A serine in a loop of the target, a putative intracellular protease/amidase, sits at the centre of this binding site, where it meets the main chain of a helical, 63-residue minibinder. A short target helix and a pair of arginines lie nearby. All structures and binding effects described here are predicted by a model, and none has been measured.

Target sequence: MSPRALFVLTSHGVLGDTGTPTGFHLGETVEPWRALRAAGVVVDFASPLGGRPPMIGSEPGHADFLAHADGGGKVRATIPVADAEPTDYAAVYFVGGHGAMWDFPDNAAIQHLTRSVHERGGVVAAICHGQAALVNTTLVDGTNLVAGKHLTAFSHEAEHTRGLTDVVPFPLQRTLEARGAVYSGAPDKAPHTVVDGRLITGQNPASAPGLALRLAAAITG

Starting binder: GKKELEKIFEEYFKMIKKEPGFKDYDEEVIVEFLEAAAPEDMKYTQEEVKFMVELLKERLKEM

Predicted complex (target, then binder):
């Protein structure tokens, strides 16, 4: 049986009260999707609401993903995250995009999925704002999943530079640190990926290629 | 204004046309590509994106 990975995409499409669209980031999706498929990993997609989540960040080469039955075809019909069976997946990967800040942190199904995959020795990965999925996830013993873990995420500096610290519902980096994470970050827009055991995190869209390689290796190794 | 949005649309349309399979993609794929091209530093409202999508649909009818 081919190993399976579940990519979790935000269903939230509006950037606070700004009127600006947001959604899951295509660049953070396509690179890991390609790497995992090349490694023989089956990729499924889920979102909090199911169906077709809002997307952002298309770049050259992404139309081919959108046209692919196992790419865009699956993304247009995502599994509601509450319906995903955690025991089907060797890995769960939380894709970024600012929308994740709204619908990931308090989602009980996301917390359950993440705990189940982690407790079975699977891979938990997140990139950019996808780390919002981790801020409130606890393990069976009640401790925070991120406590004592080395990780990265969309930096507070990057949020501040974009003028979005008052737009997002909470300060991502600082919240992860308050939960006990050992954060590291590169300068804004520079690639940065951190591996701590079976927890793999990337800081931003530029980190997607490096994360993709590490995620594929962790699943297949 | 509309003239600024038209210039931005032309830049996105150039990018979309360079996709290797452009001539074979369904309209849905091309529309999704443009809708998602709204940059992460995004200053465009949902209505402005919709305007550019309508320009795209008209251009595709000409092809």

That serine is S58, and it hydrogen bonds to the backbone of binder F33 and A37 in helix 2. Along the same helix, binder E28 and E32 form salt bridges at the target's R52 and R76, while V29 rests against target A63, L66 and A67. Each variant is built on the working design, the best so far, and compared with it.

The first variant combines I16F and E19T. Binder I16, in helix 1, has no lasting contact with the target, while loop residue E19 lies against target P60 and A63 and hydrogen bonds to the G61 backbone. The pair ranks far lower and is dropped. The model cannot place this binder with confidence, so there are no new contacts to interpret, and either replacement could be responsible.

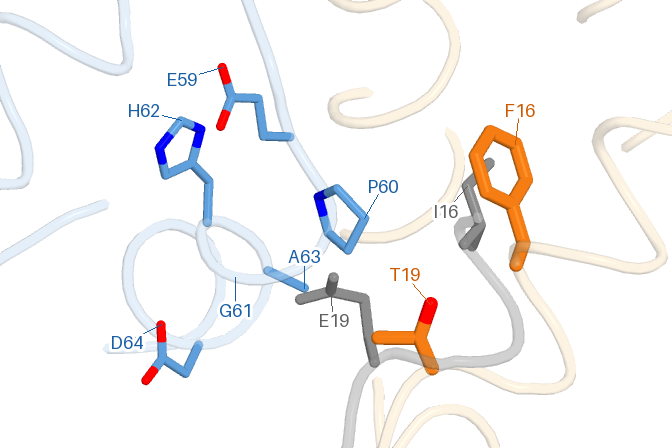
I16F and E19T near target residues E59 to D64, with old side chains in gray, new ones in orange and the target's residues in blue. The close-ups each come from a single predicted structure, whose polar contacts are dashed; some don't hold up in repeat predictions, and the text doesn't count them.

I16F is then tried alone, at a position that makes no regular target contact. It too comes out far behind in the prediction. The phenylalanine only grazes target A63; elsewhere, binder E28 gains a salt bridge to target R52 and E32 loses touch with target M55. The ring may disturb the packing between the binder's own helices, and it could account for the previous result without E19T.

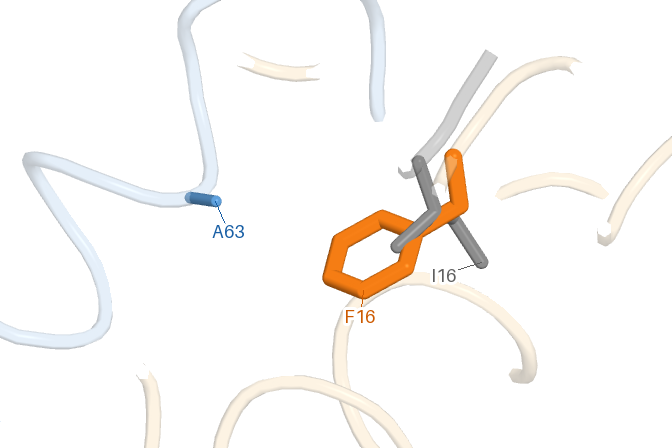
I16F beside target A63.

A37L enlarges a helix 2 residue whose contact is a backbone hydrogen bond to target S58. The variant ranks lower. That bond survives and binder D41 gains a salt bridge to target R162, but the leucine side chain finds no partner. The contacts do not explain the loss.

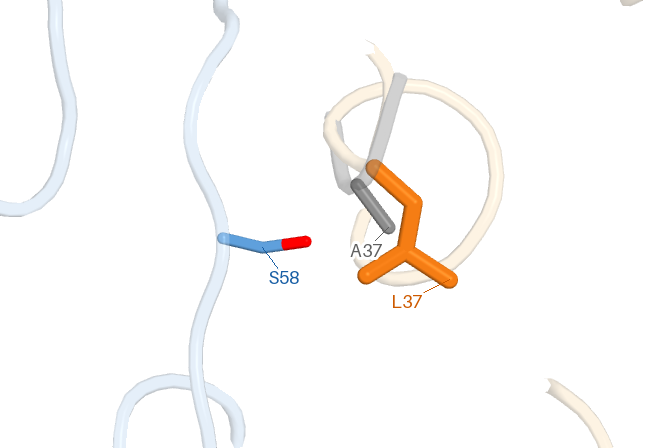
A37L next to target S58.

E35Q removes the charge from a helix 2 glutamate that just brushes target R52 and M55. The prediction puts it far behind. The glutamine loses these light contacts, and packing falls away between binder E32 and target R52 and M55, and between binder A36 and target S58. New contacts from binder E28 and K43 do not compensate. E35 plausibly helps by adding negative charge near the arginines, an attraction that needs no close contact.

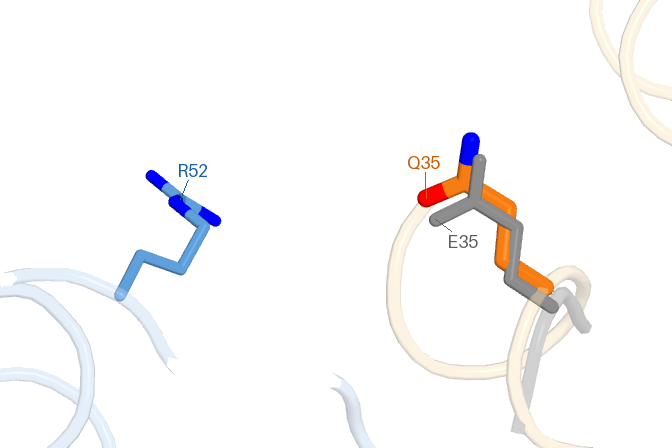
E35Q near target R52.

F33L replaces the helix 2 ring that lies against target S58, E59 and A63. This variant ranks higher and becomes the working design. Leucine keeps the backbone bond to S58 and the contact with A63, and now reaches target H62 and L66, although binder E19 loses its contacts with target G61 and A63. The branched side chain seems to fit the face of the target helix better than the phenyl ring does.

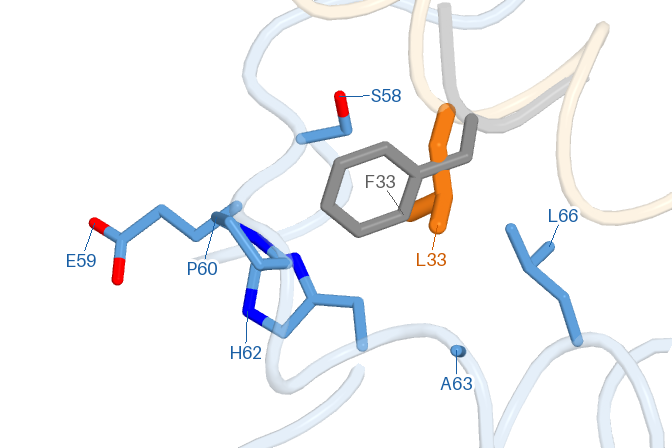
F33L among target S58, E59, P60, H62, A63 and L66.

A36S adds a hydroxyl to a helix 2 alanine that nestles against target M55, I56 and S58 and bonds backbone to backbone with G57 and S58. It comes out behind the working design. Serine retains the backbone bonds and adds hydrogen bonding to S58, but no longer packs against that residue, and binder M42 loses target L15. In so close a fit, the new bonding may not repay the cost of taking a hydroxyl out of water.

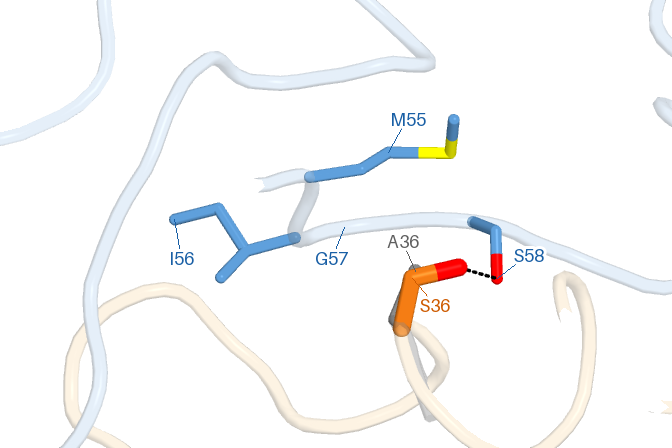
A36S against target M55, I56, G57 and S58.

The next variant pairs E19T with A36S. Binder E19 now rests only on target P60, and A36 sits against the target loop from M55 to S58. The combination ranks lower. Threonine keeps the P60 contact, while serine again trades packing for a hydrogen bond at S58. The result resembles that of A36S alone, which makes the serine the likelier cause.

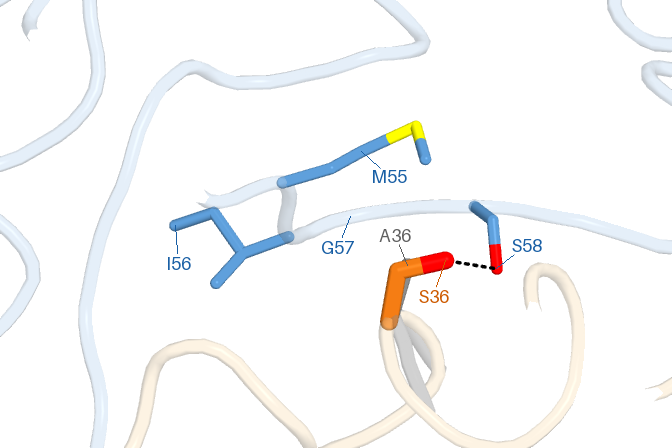
A36S in the paired variant, with target M55 through S58.

E19T by itself shortens and neutralizes the loop residue touching target P60. It ranks about level with the working design, which is retained. Threonine makes only a glancing contact with P60, so the glutamate's length and charge appear to matter little here. This supports attributing the losses in the two E19T pairs to I16F and A36S.

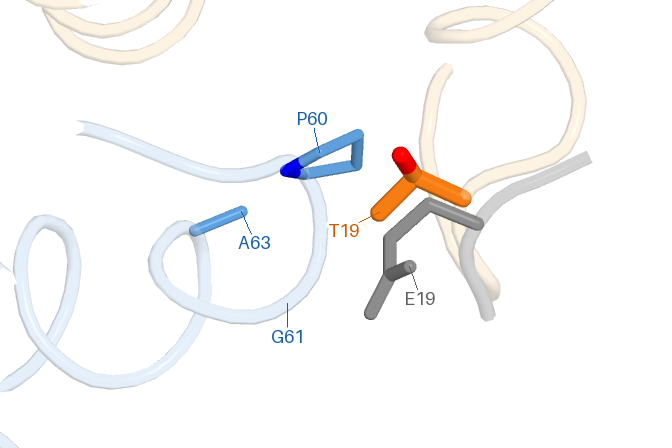
E19T near target P60, G61 and A63.

E32R reverses the charge of the helix 2 residue that forms salt bridges with target R52 and R76 and lies against R52 and M55. The variant falls far behind in the prediction, with no reliable placement on the target. A positive side chain facing two arginines would be expected to turn attraction into repulsion.

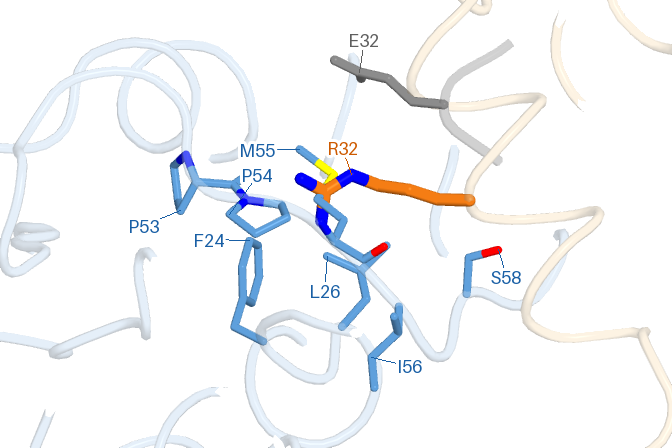
E32R laid onto the earlier design's pose, with target F24, L26, P53, P54, M55, I56 and S58.

E32R and A36S together alter both the glutamate at the target's arginines and the alanine against its M55 to S58 loop. This variant also ranks far lower, and its position on the target is again uncertain. The serine offers no rescue, and the charge reversal is probably enough to explain the result.

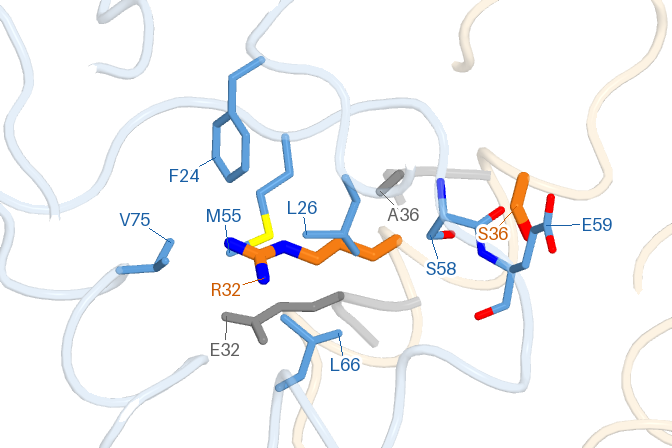
E32R and A36S laid onto the earlier design's pose, near target F24, L26, M55, S58, E59, L66 and V75.

L33H comes with A37L. Binder L33 contacts target H62, A63 and L66, and both replaced residues bond to target S58 through their backbones. The prediction shows essentially no change, so the working design stays. Both backbone bonds persist, and histidine keeps leucine's partners while also touching S58 and hydrogen bonding to the target's E59 backbone. Binder E19 regains its bond to target G61 but approaches the like charge of target D64. Since A37L ranked lower earlier, histidine may be offsetting a cost, but it is not tested alone.

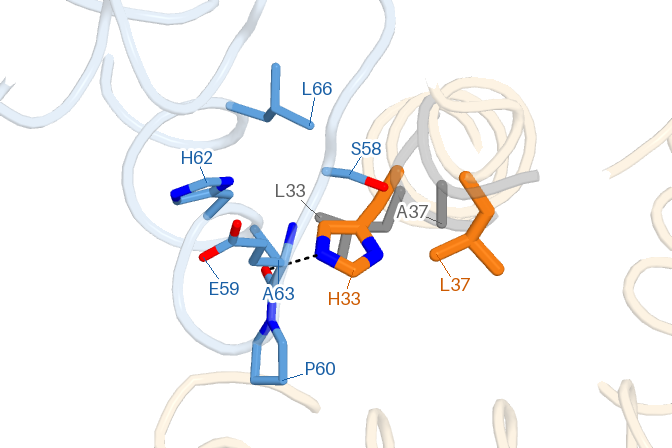
L33H and A37L with target S58, E59, P60, H62, A63 and L66.

M42E puts a charge in the binder loop after helix 2, where methionine lies against target L15, T20 and L164. It ranks lower. The glutamate holds none of these contacts, although binder E40 finds hydrogen bonds to target T22 and H98. A patch lined by leucines likely favors a nonpolar side chain over a carboxylate.

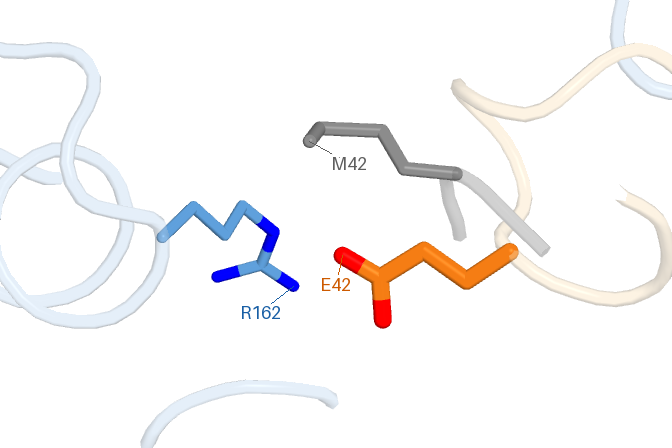
M42E near target R162, with the old binder laid onto the new pose.

E32D and L33A shorten two neighbors, one paired with target R52 and R76 and the other seated against target H62, A63 and L66. Together they come out far behind. Aspartate keeps the salt bridges and touches M55 and L66, but alanine retains only its backbone bond to target S58, and binder A37 loses its own. The vacated space at position 33 is a plausible cause, though the shorter acid could contribute.

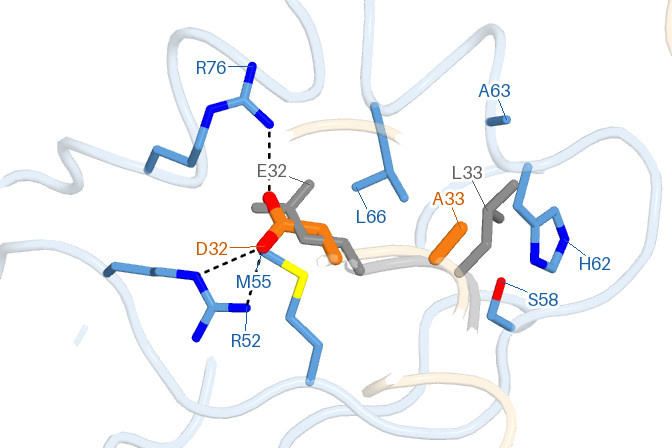
E32D and L33A among target R52, M55, S58, H62, A63, L66 and R76.

E19D and M42V trim residues in separate binder loops, one touching target P60 and the other target L15, T20 and L164. The variant ranks lower. Aspartate only skims target P60, A63 and D64, and valine has no regular contact. Binder E28 and A36 also lose some packing. Valine may be too short to reach the leucines, but the two replacements are not separated.

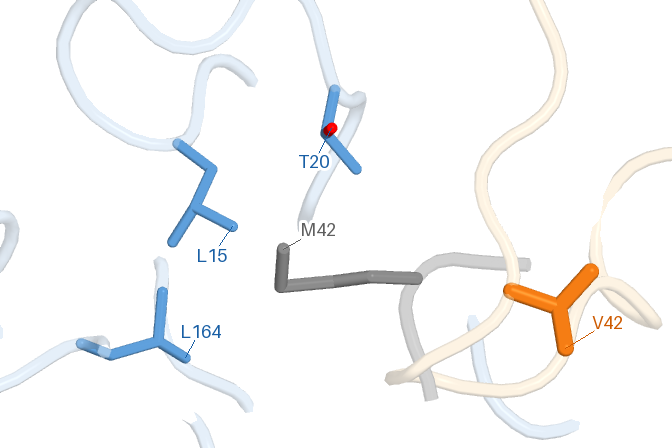
M42V with target L15, T20 and L164.

E40Q and Y44N both change the loop after helix 2, where E40 lightly touches target H25 and Y44 brushes target T20 and P21. The pair comes out ahead in the prediction and is carried forward, joining F33L in the working design. Glutamine hydrogen bonds to the target's G57 backbone, while asparagine stays as peripheral as the tyrosine. Binder E19 gains bonds to the backbone of target G61 and A63, and A36 loses its backbone bond to target S58. An amide can donate a hydrogen bond where a carboxylate cannot, which may explain the new G57 contact, but neither replacement can be credited alone.

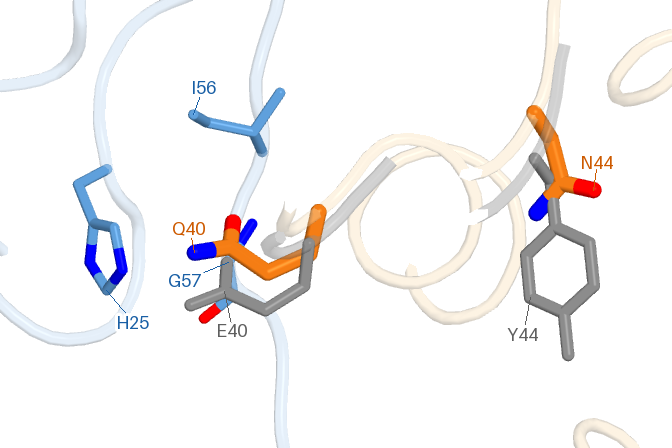
E40Q and Y44N, with target H25, I56 and G57.

M15K changes the helix 1 methionine that rests on target P60. It ranks below the working design. Lysine makes only faint contact with the proline, and binder E19 loses several of its contacts with target G61 and A63, although A36 recovers its backbone bond to target S58. The nonpolar proline ring probably suits methionine better than a charged side chain.

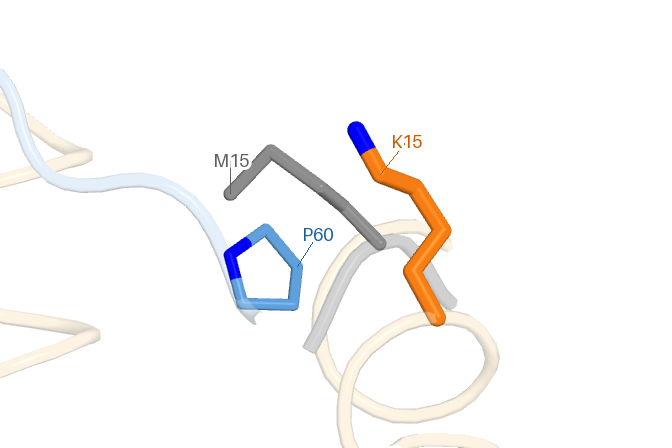
M15K beside target P60.

K18L and N44V make two binder positions hydrophobic. K18, in helix 1, has no sustained target contact, and N44 just grazes target T20 and P21. This variant comes out behind and is not kept. Leucine remains away from the target, valine only skims target G19, T20 and P21, and binder P39 gains a contact with target I56. These contacts give no clear reason for the drop.

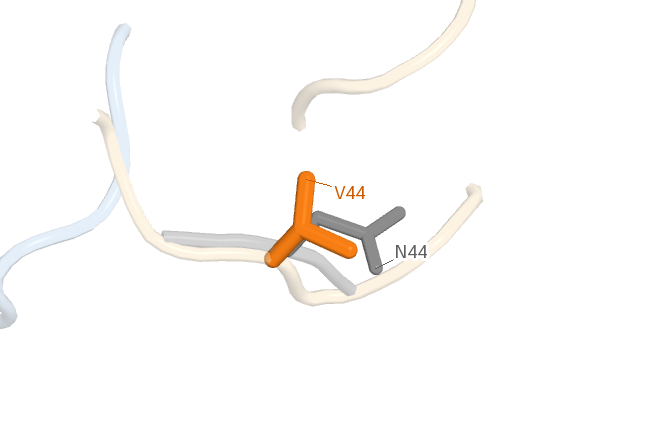
N44V, with no target residue close enough to be drawn.

The best design overall carries F33L, E40Q and Y44N. It ranks far higher than the starting binder, and its interface is predicted with confidence.

Final binder: GKKELEKIFEEYFKMIKKEPGFKDYDEEVIVELLEAAAPQDMKNTQEEVKFMVELLKERLKEM

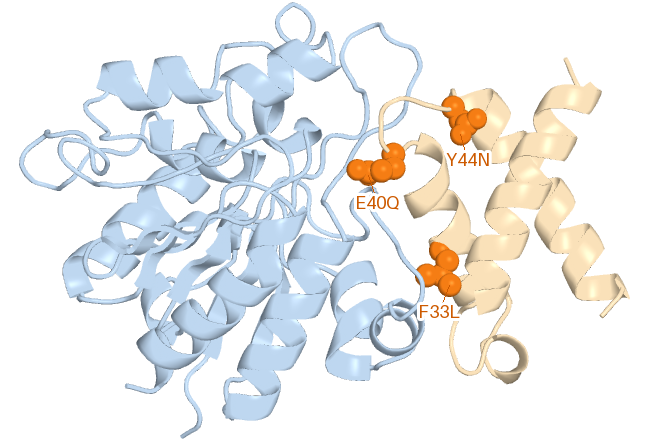
The whole final complex, with the target in pale blue, the binder in pale orange and the side chains that differ from the start as orange spheres.

For this target, the predictions favor a binder helix 2 that is acidic toward target R52 and R76, with glutamates at binder positions 28, 32 and 35. They favor leucine at 33 against target H62, A63 and L66, with histidine a possible alternative, and small alanines at 36 and 37, where the binder backbone meets target G57 and S58. Binder Y25 and V29 cover the target helix around A63 and A67, though neither is varied.

At the edges, the preference is for methionine at binder position 15 against target P60 and at 42 against target L15 and L164, with Q40 and N44 kept as a pair. Position 19 tolerates threonine, at least before that pair is added. The predictions weigh most heavily against a positive charge at 32, neutralizing 35, phenylalanine at 16, and shortening 32 and 33 together. They also disfavor a hydroxyl at 36 and a charge in place of either methionine.